The target is a Panacea domain-containing protein from Gammaproteobacteria.

Target sequence: MVSLNKRFSFNEDKAIETIVYVASKAPIPDVYHLAKICYFADLLHMQRFGRPIFGDVYIKMENGPVPSKIYNLFKAVRDFSDHKLVSEFSVQGRTTIKALRDYDEDEFSASDLICLNESIETHGTKTFKQLKDESHDSAWESAQDNREIEYVEMIKTLPNGEDLIRHLSYC

Starting binder, a 79-residue minibinder: SLEELIKELYEVKKEFRALVNLEEYSEEDIEKLKEIIKRLEELIKQFEAVGGEDKIVRFYITFLQQMILKIKEILEEAQ

Structure prediction before any mutation:
Amino acid sequence: MVSLNKRFSFNEDKAIETIVYVASKAPIPDVYHLAKICYFADLLHMQRFGRPIFGDVYIKMENGPVPSKIYNLFKAVRDFSDHKLVSEFSVQGRTTIKALRDYDEDEFSASDLICLNESIETHGTKTFKQLKDESHDSAWESAQDNREIEYVEMIKTLPNGEDLIRHLSYC
Amino acid sequence: SLEELIKELYEVKKEFRALVNLEEYSEEDIEKLKEIIKRLEELIKQFEAVGGEDKIVRFYITFLQQMILKIKEILEEAQ
Repeated sequence: MVSLNKRFSFNEDKAIETIVYVASKAPIPDVYHLAKICYFADLLHMQRFGRPIFGDVYIKMENGPVPSKIYNLFKAVRDFSDHKLVSEFSVQGRTTIKALRDYDEDEFSASDLICLNESIETHGTKTFKQLKDESHDSAWESAQDNREIEYVEMIKTLPNGEDLIRHLSYC
Repeated sequence: SLEELIKELYEVKKEFRALVNLEEYSEEDIEKLKEIIKRLEELIKQFEAVGGEDKIVRFYITFLQQMILKIKEILEEAQ
């Protein structure tokens, strides 16, 4: 089977918009909640629609899966390393994300927003410990520390995971 | 010229980034941050003069403004 991680290309514009969206909508708009909201939204979108939202690369970190490219966008703003991104959102203190503009729904499909909204509703008020425990799933366990989590392992956590893997094997 | 202003911006950015994420701020660090604000404010005036309506210039001006806001946040918390 061809690696699923190579099939999905990162959509940077949608990722930036997602950061703005989550910062505007989430009850706790810090980078930790952002990371987990994105992870669980991607799981929902794969379950229902057969593909991830962002095409990000998830890394096994101690506190759960991290969408590494979305996290890099956060760091670029936090660390003032990208002069264009600082007009989209800011980082207050070290972890809190503040949207600097309204989000543009045109950057999202309807399915993207459905999954993001459900993830925000389900996970947005959870504690650090709850999100950590829930994101320490078999996909996270399958990877080496600080290494890429395979999309096939993320799909295996889904109720329809075997059917999805079988379908993607024929593509 | 715009090229010279961008070079000066990167020099002040280097000094700023050395100070932006410290856990504790000494009196010397605070004085450096106050001096950086003055340099950032002067740079904004110079970028405005070169072409304040240009989209690329506006990105640099916004960047400088966000650096100033971050320093003000730091100075307020250090008091």

The site runs mainly from target Arg78 to Arg94 and mixes helix, loop and strand. One loop presents the aromatic ring of target Phe80, with Asp79, His83, Lys84 and Val86 nearby, and another offers the backbone of Gly93 for hydrogen bonding. The starting binder meets this surface chiefly through helices 1 and 3, with its Phe16, Val20, Phe63, Met67 and Lys70 gathered around target Phe80.

All structures here are models, and the effects on binding are predicted from them, not measured. Each round mutates the current lead, meaning the best binder so far.

## Round 1: Glu73Gln

Binder Glu73, in helix 3, hydrogen-bonds to the backbone of target Gly93. If Glu73Gln is introduced, the predicted verdict for binding is impairment.

The variant cannot be placed reliably on the target, so its contacts are unknown. A neutral amide may be a poorer partner for that backbone than a carboxylate. The starting binder remains the current lead.

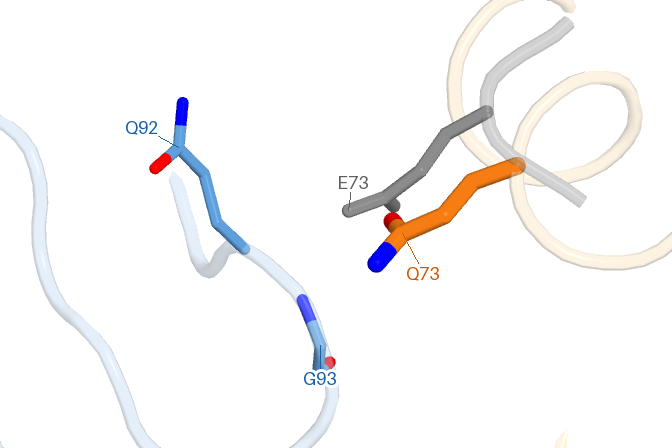
Glu73Gln beside target Gln92 and Gly93, with the old side chain in gray, the new one in orange and target residues in blue. In every panel, a dashed line is a polar contact in that particular model; the description keeps to bonds found in a majority of the models.

## Round 2: Lys70Met

Binder Lys70, in helix 3, lies against target Phe80 and hydrogen-bonds to the backbone of target Gly93. If the binder undergoes Lys70Met, the complex is expected to form less readily.

No dependable model of the complex emerges. Methionine keeps a long, flexible chain but lacks the amino group, so the loss of a hydrogen-bond donor is a plausible cause. Lys70 stays.

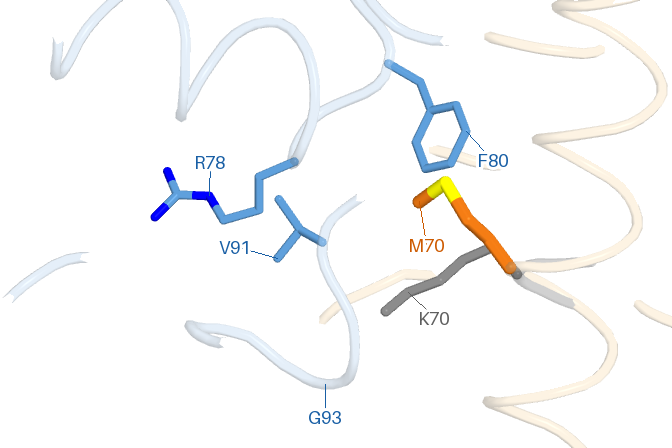
Lys70Met, laid onto the earlier design's pose, with target Arg78, Phe80, Val91 and Gly93.

## Round 3: Val20Leu

Binder Val20, in helix 1, rests against target Phe80. The Val20Leu variant's predicted affinity is higher than that of the current lead.

Leu20 contacts target Asp79, and binder Gln66 gains a contact with target Phe80. Leucine reaches one carbon further than valine, which probably lets it cover this edge of the site more fully. The mutation is carried forward.

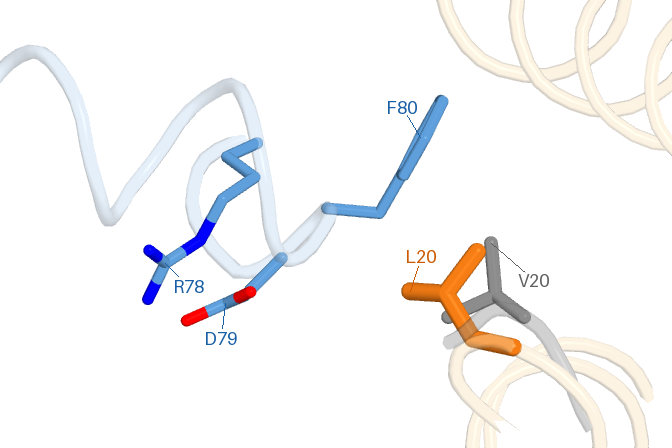
Val20Leu with target Arg78, Asp79 and Phe80.

## Round 4: Met67Phe

Binder Met67, in helix 3, is another of the side chains surrounding target Phe80. With Met67Phe, the computed verdict is a large impairment of binding.

The modelling yields no trustworthy bound arrangement. Both residues are hydrophobic, so shape is the likelier problem: methionine can bend around the target's ring, where a rigid phenyl group may crowd it. The current lead keeps Met67.

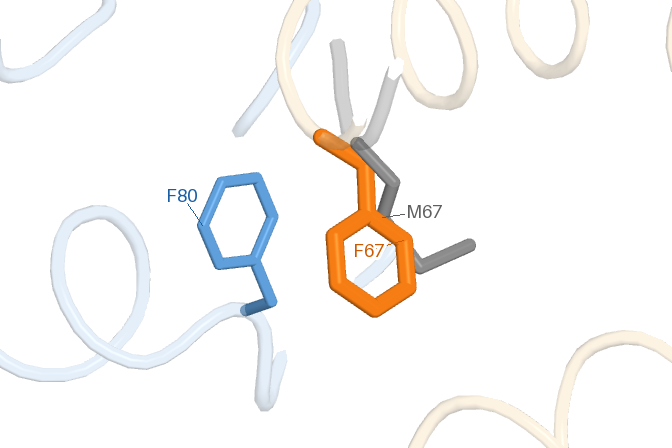
Met67Phe with target Phe80.

## Round 5: Glu73Gln

In the current lead, now carrying Leu20, binder Glu73 still hydrogen-bonds to the backbone of target Gly93. If this binder undergoes Glu73Gln, its complex is predicted to form less readily.

Gln73 only grazes target Gln92 and Gly93. Binder Lys70 also loses a hydrogen bond that it makes in the current lead to the backbone of target Val91. The carboxylate may therefore both engage the target and steady the lysine one helical turn away. Glu73 is retained.

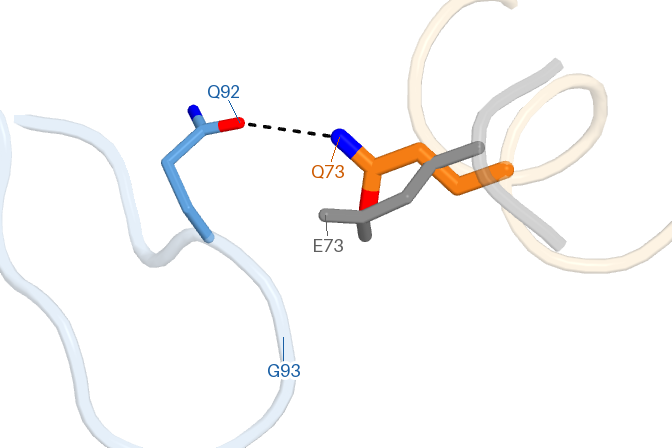
Glu73Gln with target Gln92 and Gly93.

## Round 6: Phe63Trp and Lys70Ile

In helix 3, binder Phe63 sits against target Phe80, His83 and Val86, while binder Lys70 touches target Phe80 and bonds to the backbone of Val91 and Gly93. With Phe63Trp and Lys70Ile together, modelled affinity is far lower than the current lead's.

How this variant would sit on the target is uncertain. Tryptophan may be too bulky, and isoleucine's side chain cannot form hydrogen bonds, but this round does not separate the two effects. Neither mutation is kept.

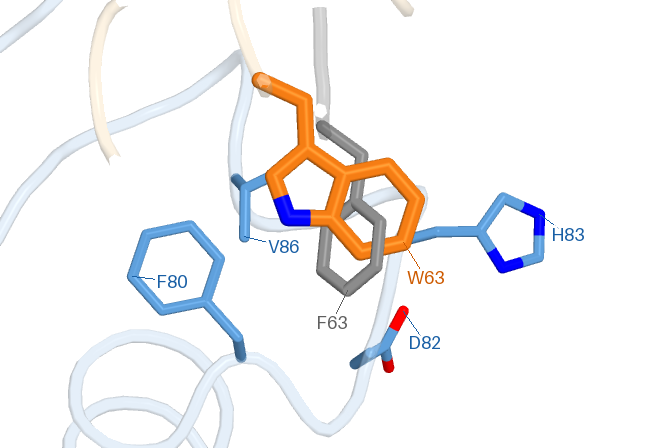
Phe63Trp with target Phe80, Asp82, His83 and Val86.

## Round 7: Gln66Trp

Binder Gln66, in helix 3, touches target Phe80 in the current lead. If Gln66Trp is introduced, binding is predicted to be severely impaired.

There is no reliable structure to inspect. A large, rigid indole may simply not fit between the helix and the target where a slender glutamine does. The current lead is unchanged.

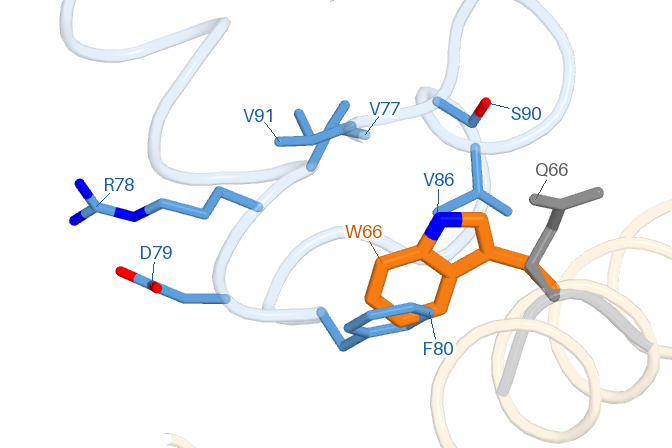
Gln66Trp, laid onto the earlier design's pose, with target residues including Phe80, Val86, Ser90 and Val91.

## Round 8: Lys13Arg and Phe59Tyr

Binder Lys13, in helix 1, only brushes target Phe80 and Ser81, and binder Phe59, in helix 3, leans on target Lys84. If the binder undergoes both Lys13Arg and Phe59Tyr, the complex is expected to form much more readily.

Arg13 hydrogen-bonds to the backbone of target Phe80, Tyr59 keeps the contact with target Lys84, and binder Gln66 loses its contact with target Phe80. Arginine's longer reach and additional donors offer a likely explanation, though neither mutation is tested alone and the gain belongs to the pair. Both enter the current lead.

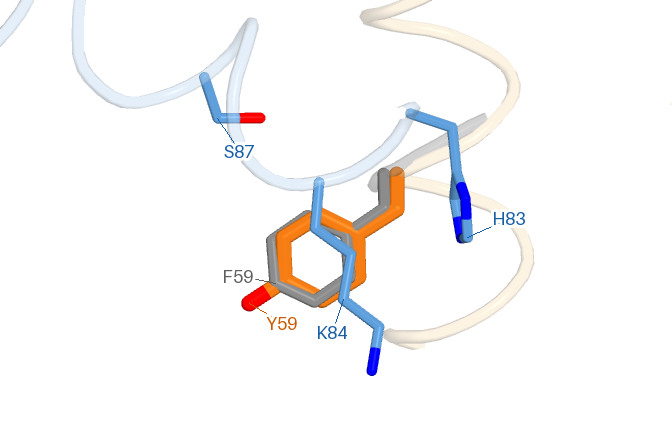
Phe59Tyr with target His83, Lys84 and Ser87.

## Round 9: Lys70Ile

Binder Lys70 still runs past target Phe80 to bond with the backbone of target Val91 and Gly93. The Lys70Ile variant's computed affinity is far lower than that of the current lead.

No convincing placement is found. A branched hydrocarbon presumably can neither make those bonds nor follow lysine's path past the ring. This mutation could thus be enough to explain round 6, which leaves the effect of Phe63Trp open. Lys70 stays.

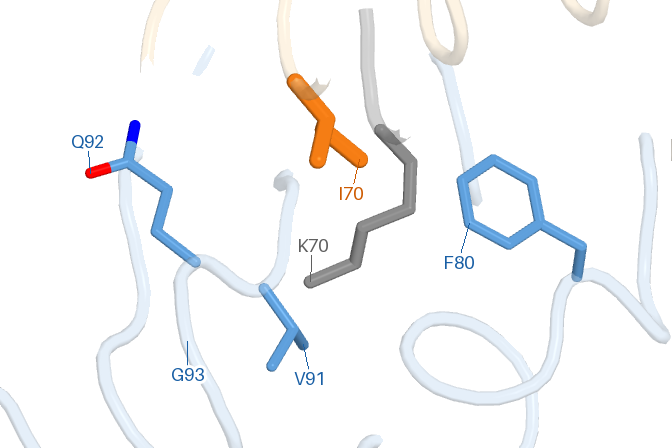
Lys70Ile with target Phe80, Val91, Gln92 and Gly93.

## Round 10: Arg13Phe and Arg17Lys

From helix 1, binder Arg13 and Arg17 hydrogen-bond to the backbone of target Phe80 and Asp79, respectively. If Arg13Phe and Arg17Lys are introduced, the predicted verdict is a large impairment.

Both bonds disappear. Phe13 lies against target Phe80, as binder Gln66 does again, while Lys17 makes only glancing contact with target Asp79 and Ser81. The added packing apparently cannot replace the backbone bonds, although each mutation's share of the loss is unknown. Both arginines are retained.

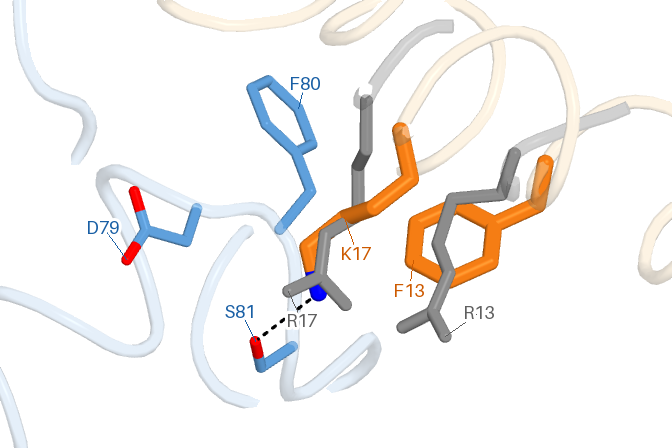
Arg13Phe and Arg17Lys with target Asp79, Phe80 and Ser81.

## Round 11: Ile56Glu

Binder Ile56, in helix 3, has no consistent contact with the target. With Ile56Glu, the complex is predicted to form more readily.

Glu56 makes a salt bridge with target Lys84, the same residue that binder Tyr59 rests against. The gain probably comes from giving that lysine a complementary charge from a position that previously lay outside the interface. This variant becomes the current lead.

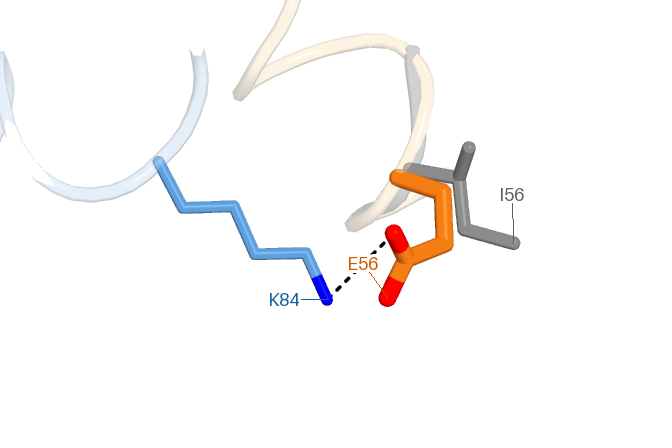
Ile56Glu with target Lys84.

## Round 12: Tyr59Gln

Binder Tyr59 lies against target Lys84, about one helical turn from binder Glu56. Compared with the current lead, the Tyr59Gln variant has a lower predicted affinity.

Gln59 still touches target Lys84, but the salt bridge from Glu56 is lost. A broad aromatic ring may hold the flexible lysine in place for that pairing better than glutamine can. Tyr59 is kept.

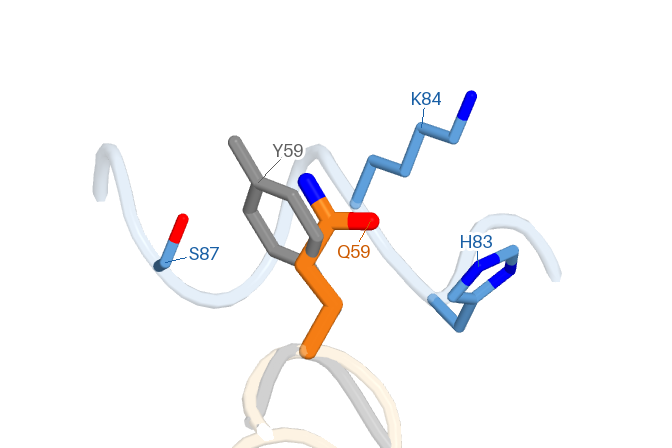
Tyr59Gln with target His83, Lys84 and Ser87.

## Round 13: Lys70Thr

Binder Lys70 combines contact with target Phe80 and hydrogen bonds to the backbone of target Val91 and Gly93. If Lys70Thr is introduced, the modelled verdict for binding is impairment.

Thr70 still touches target Phe80, and binder Arg13 and Gln66 now settle against that residue too. However, the lysine's hydrogen bonds are gone, as is the one from binder Glu73 to target Gly93. Threonine seems too short to reach that backbone, and together with round 5 this suggests that Lys70 and Glu73 support each other. The mutation is dropped.

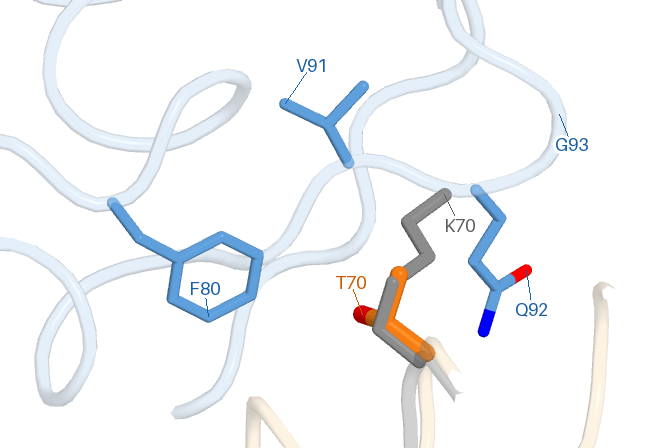
Lys70Thr with target Phe80, Val91, Gln92 and Gly93.

## Round 14: Tyr59Glu

Binder Tyr59 flanks the positively charged target Lys84. If the binder undergoes Tyr59Glu, its complex is expected to form less readily.

Glu59 touches the lysine without forming a salt bridge, and the bridge from binder Glu56 is again lost. Since glutamine and glutamate behave alike, the missing ring is a likelier cause than the added charge. The current lead stands.

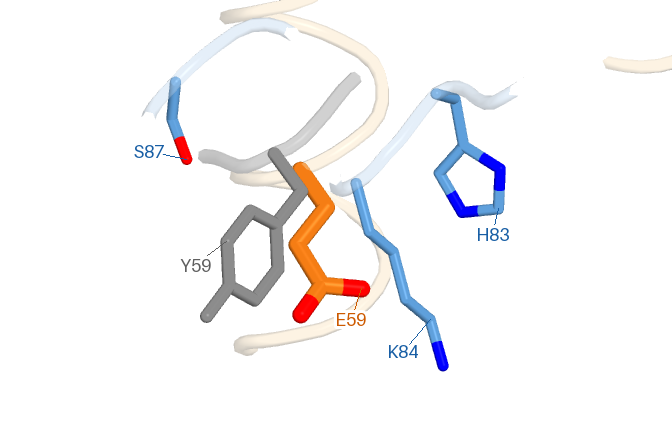
Tyr59Glu with target His83, Lys84 and Ser87.

## Round 15: Asn21Glu

Binder Asn21, in the loop after helix 1, hydrogen-bonds to target Asp79 in the starting design but only skims target Asp79 and Arg94 in the current lead. The Asn21Glu variant's predicted affinity is about the same as the current lead's.

Glu21 makes no lasting contact with the target, even with the oppositely charged Arg94. There seems to be little to lose at this position, and nothing is gained. Asn21 stays.

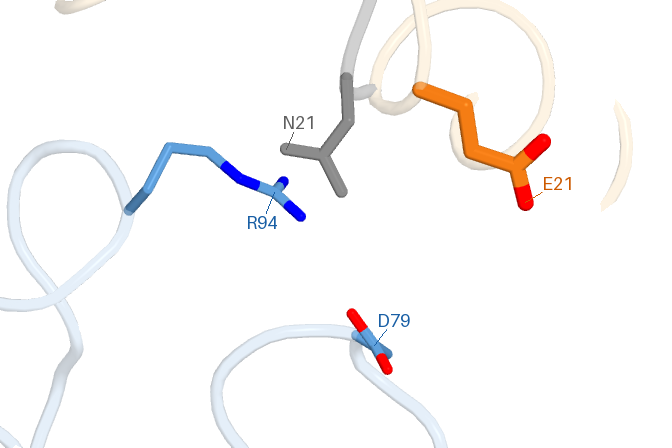
Asn21Glu with target Asp79 and Arg94.

## Round 16: Gly52Ala and Leu64Ala

Neither binder Gly52, in a loop, nor binder Leu64, in helix 3, is in regular contact with the target. If Gly52Ala and Leu64Ala are introduced, the computed verdict for binding is essentially no change.

The two alanines also stay out of the interface, which probably explains the result. Neither is carried forward.

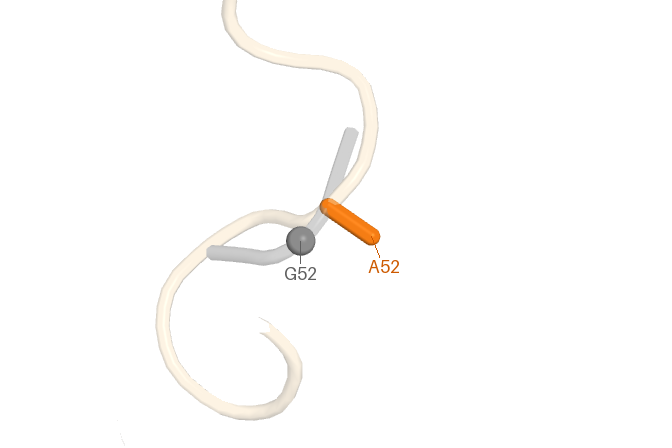
Gly52Ala, with no target residue close enough to be drawn.

## The final design

The best design overall is the lead from round 11, which carries Lys13Arg, Val20Leu, Ile56Glu and Phe59Tyr. It is predicted to bind far better than the starting design, and its interface is modelled with confidence.

Final sequence: SLEELIKELYEVRKEFRALLNLEEYSEEDIEKLKEIIKRLEELIKQFEAVGGEDKEVRYYITFLQQMILKIKEILEEAQ

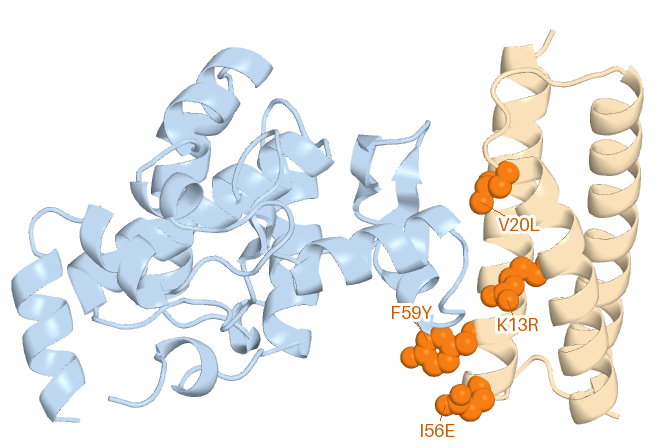
The whole final complex, with the target in pale blue, the binder in pale orange and the side chains that differ from the start as orange spheres.

## What this target wants from a binder

The predictions favor a close, largely hydrophobic fit around target Phe80, supplied by binder Phe16, Leu20, Phe63, Met67 and the stem of Lys70. Leucine is preferred to valine at position 20. Binder Tyr60, Thr62 and Gln66 extend the surface over target His83, Ser87 and Val86, respectively, though positions 16, 60 and 62 are untested. Bulky rings at positions 66 and 67 are best avoided.

Around that core, the models favor long, charged side chains that reach the target's backbone: binder Arg13 and Arg17 for target Phe80 and Asp79, binder Lys70 for target Val91 and Gly93, and binder Glu73 for target Gly93. Variants that give up these bonds fare worse even when they add packing.

At target Lys84, the favored arrangement is glutamate at binder position 56 with an aromatic ring at 59, where glutamine and glutamate should be avoided. The changes tried at binder positions 21, 52 and 64 make little predicted difference.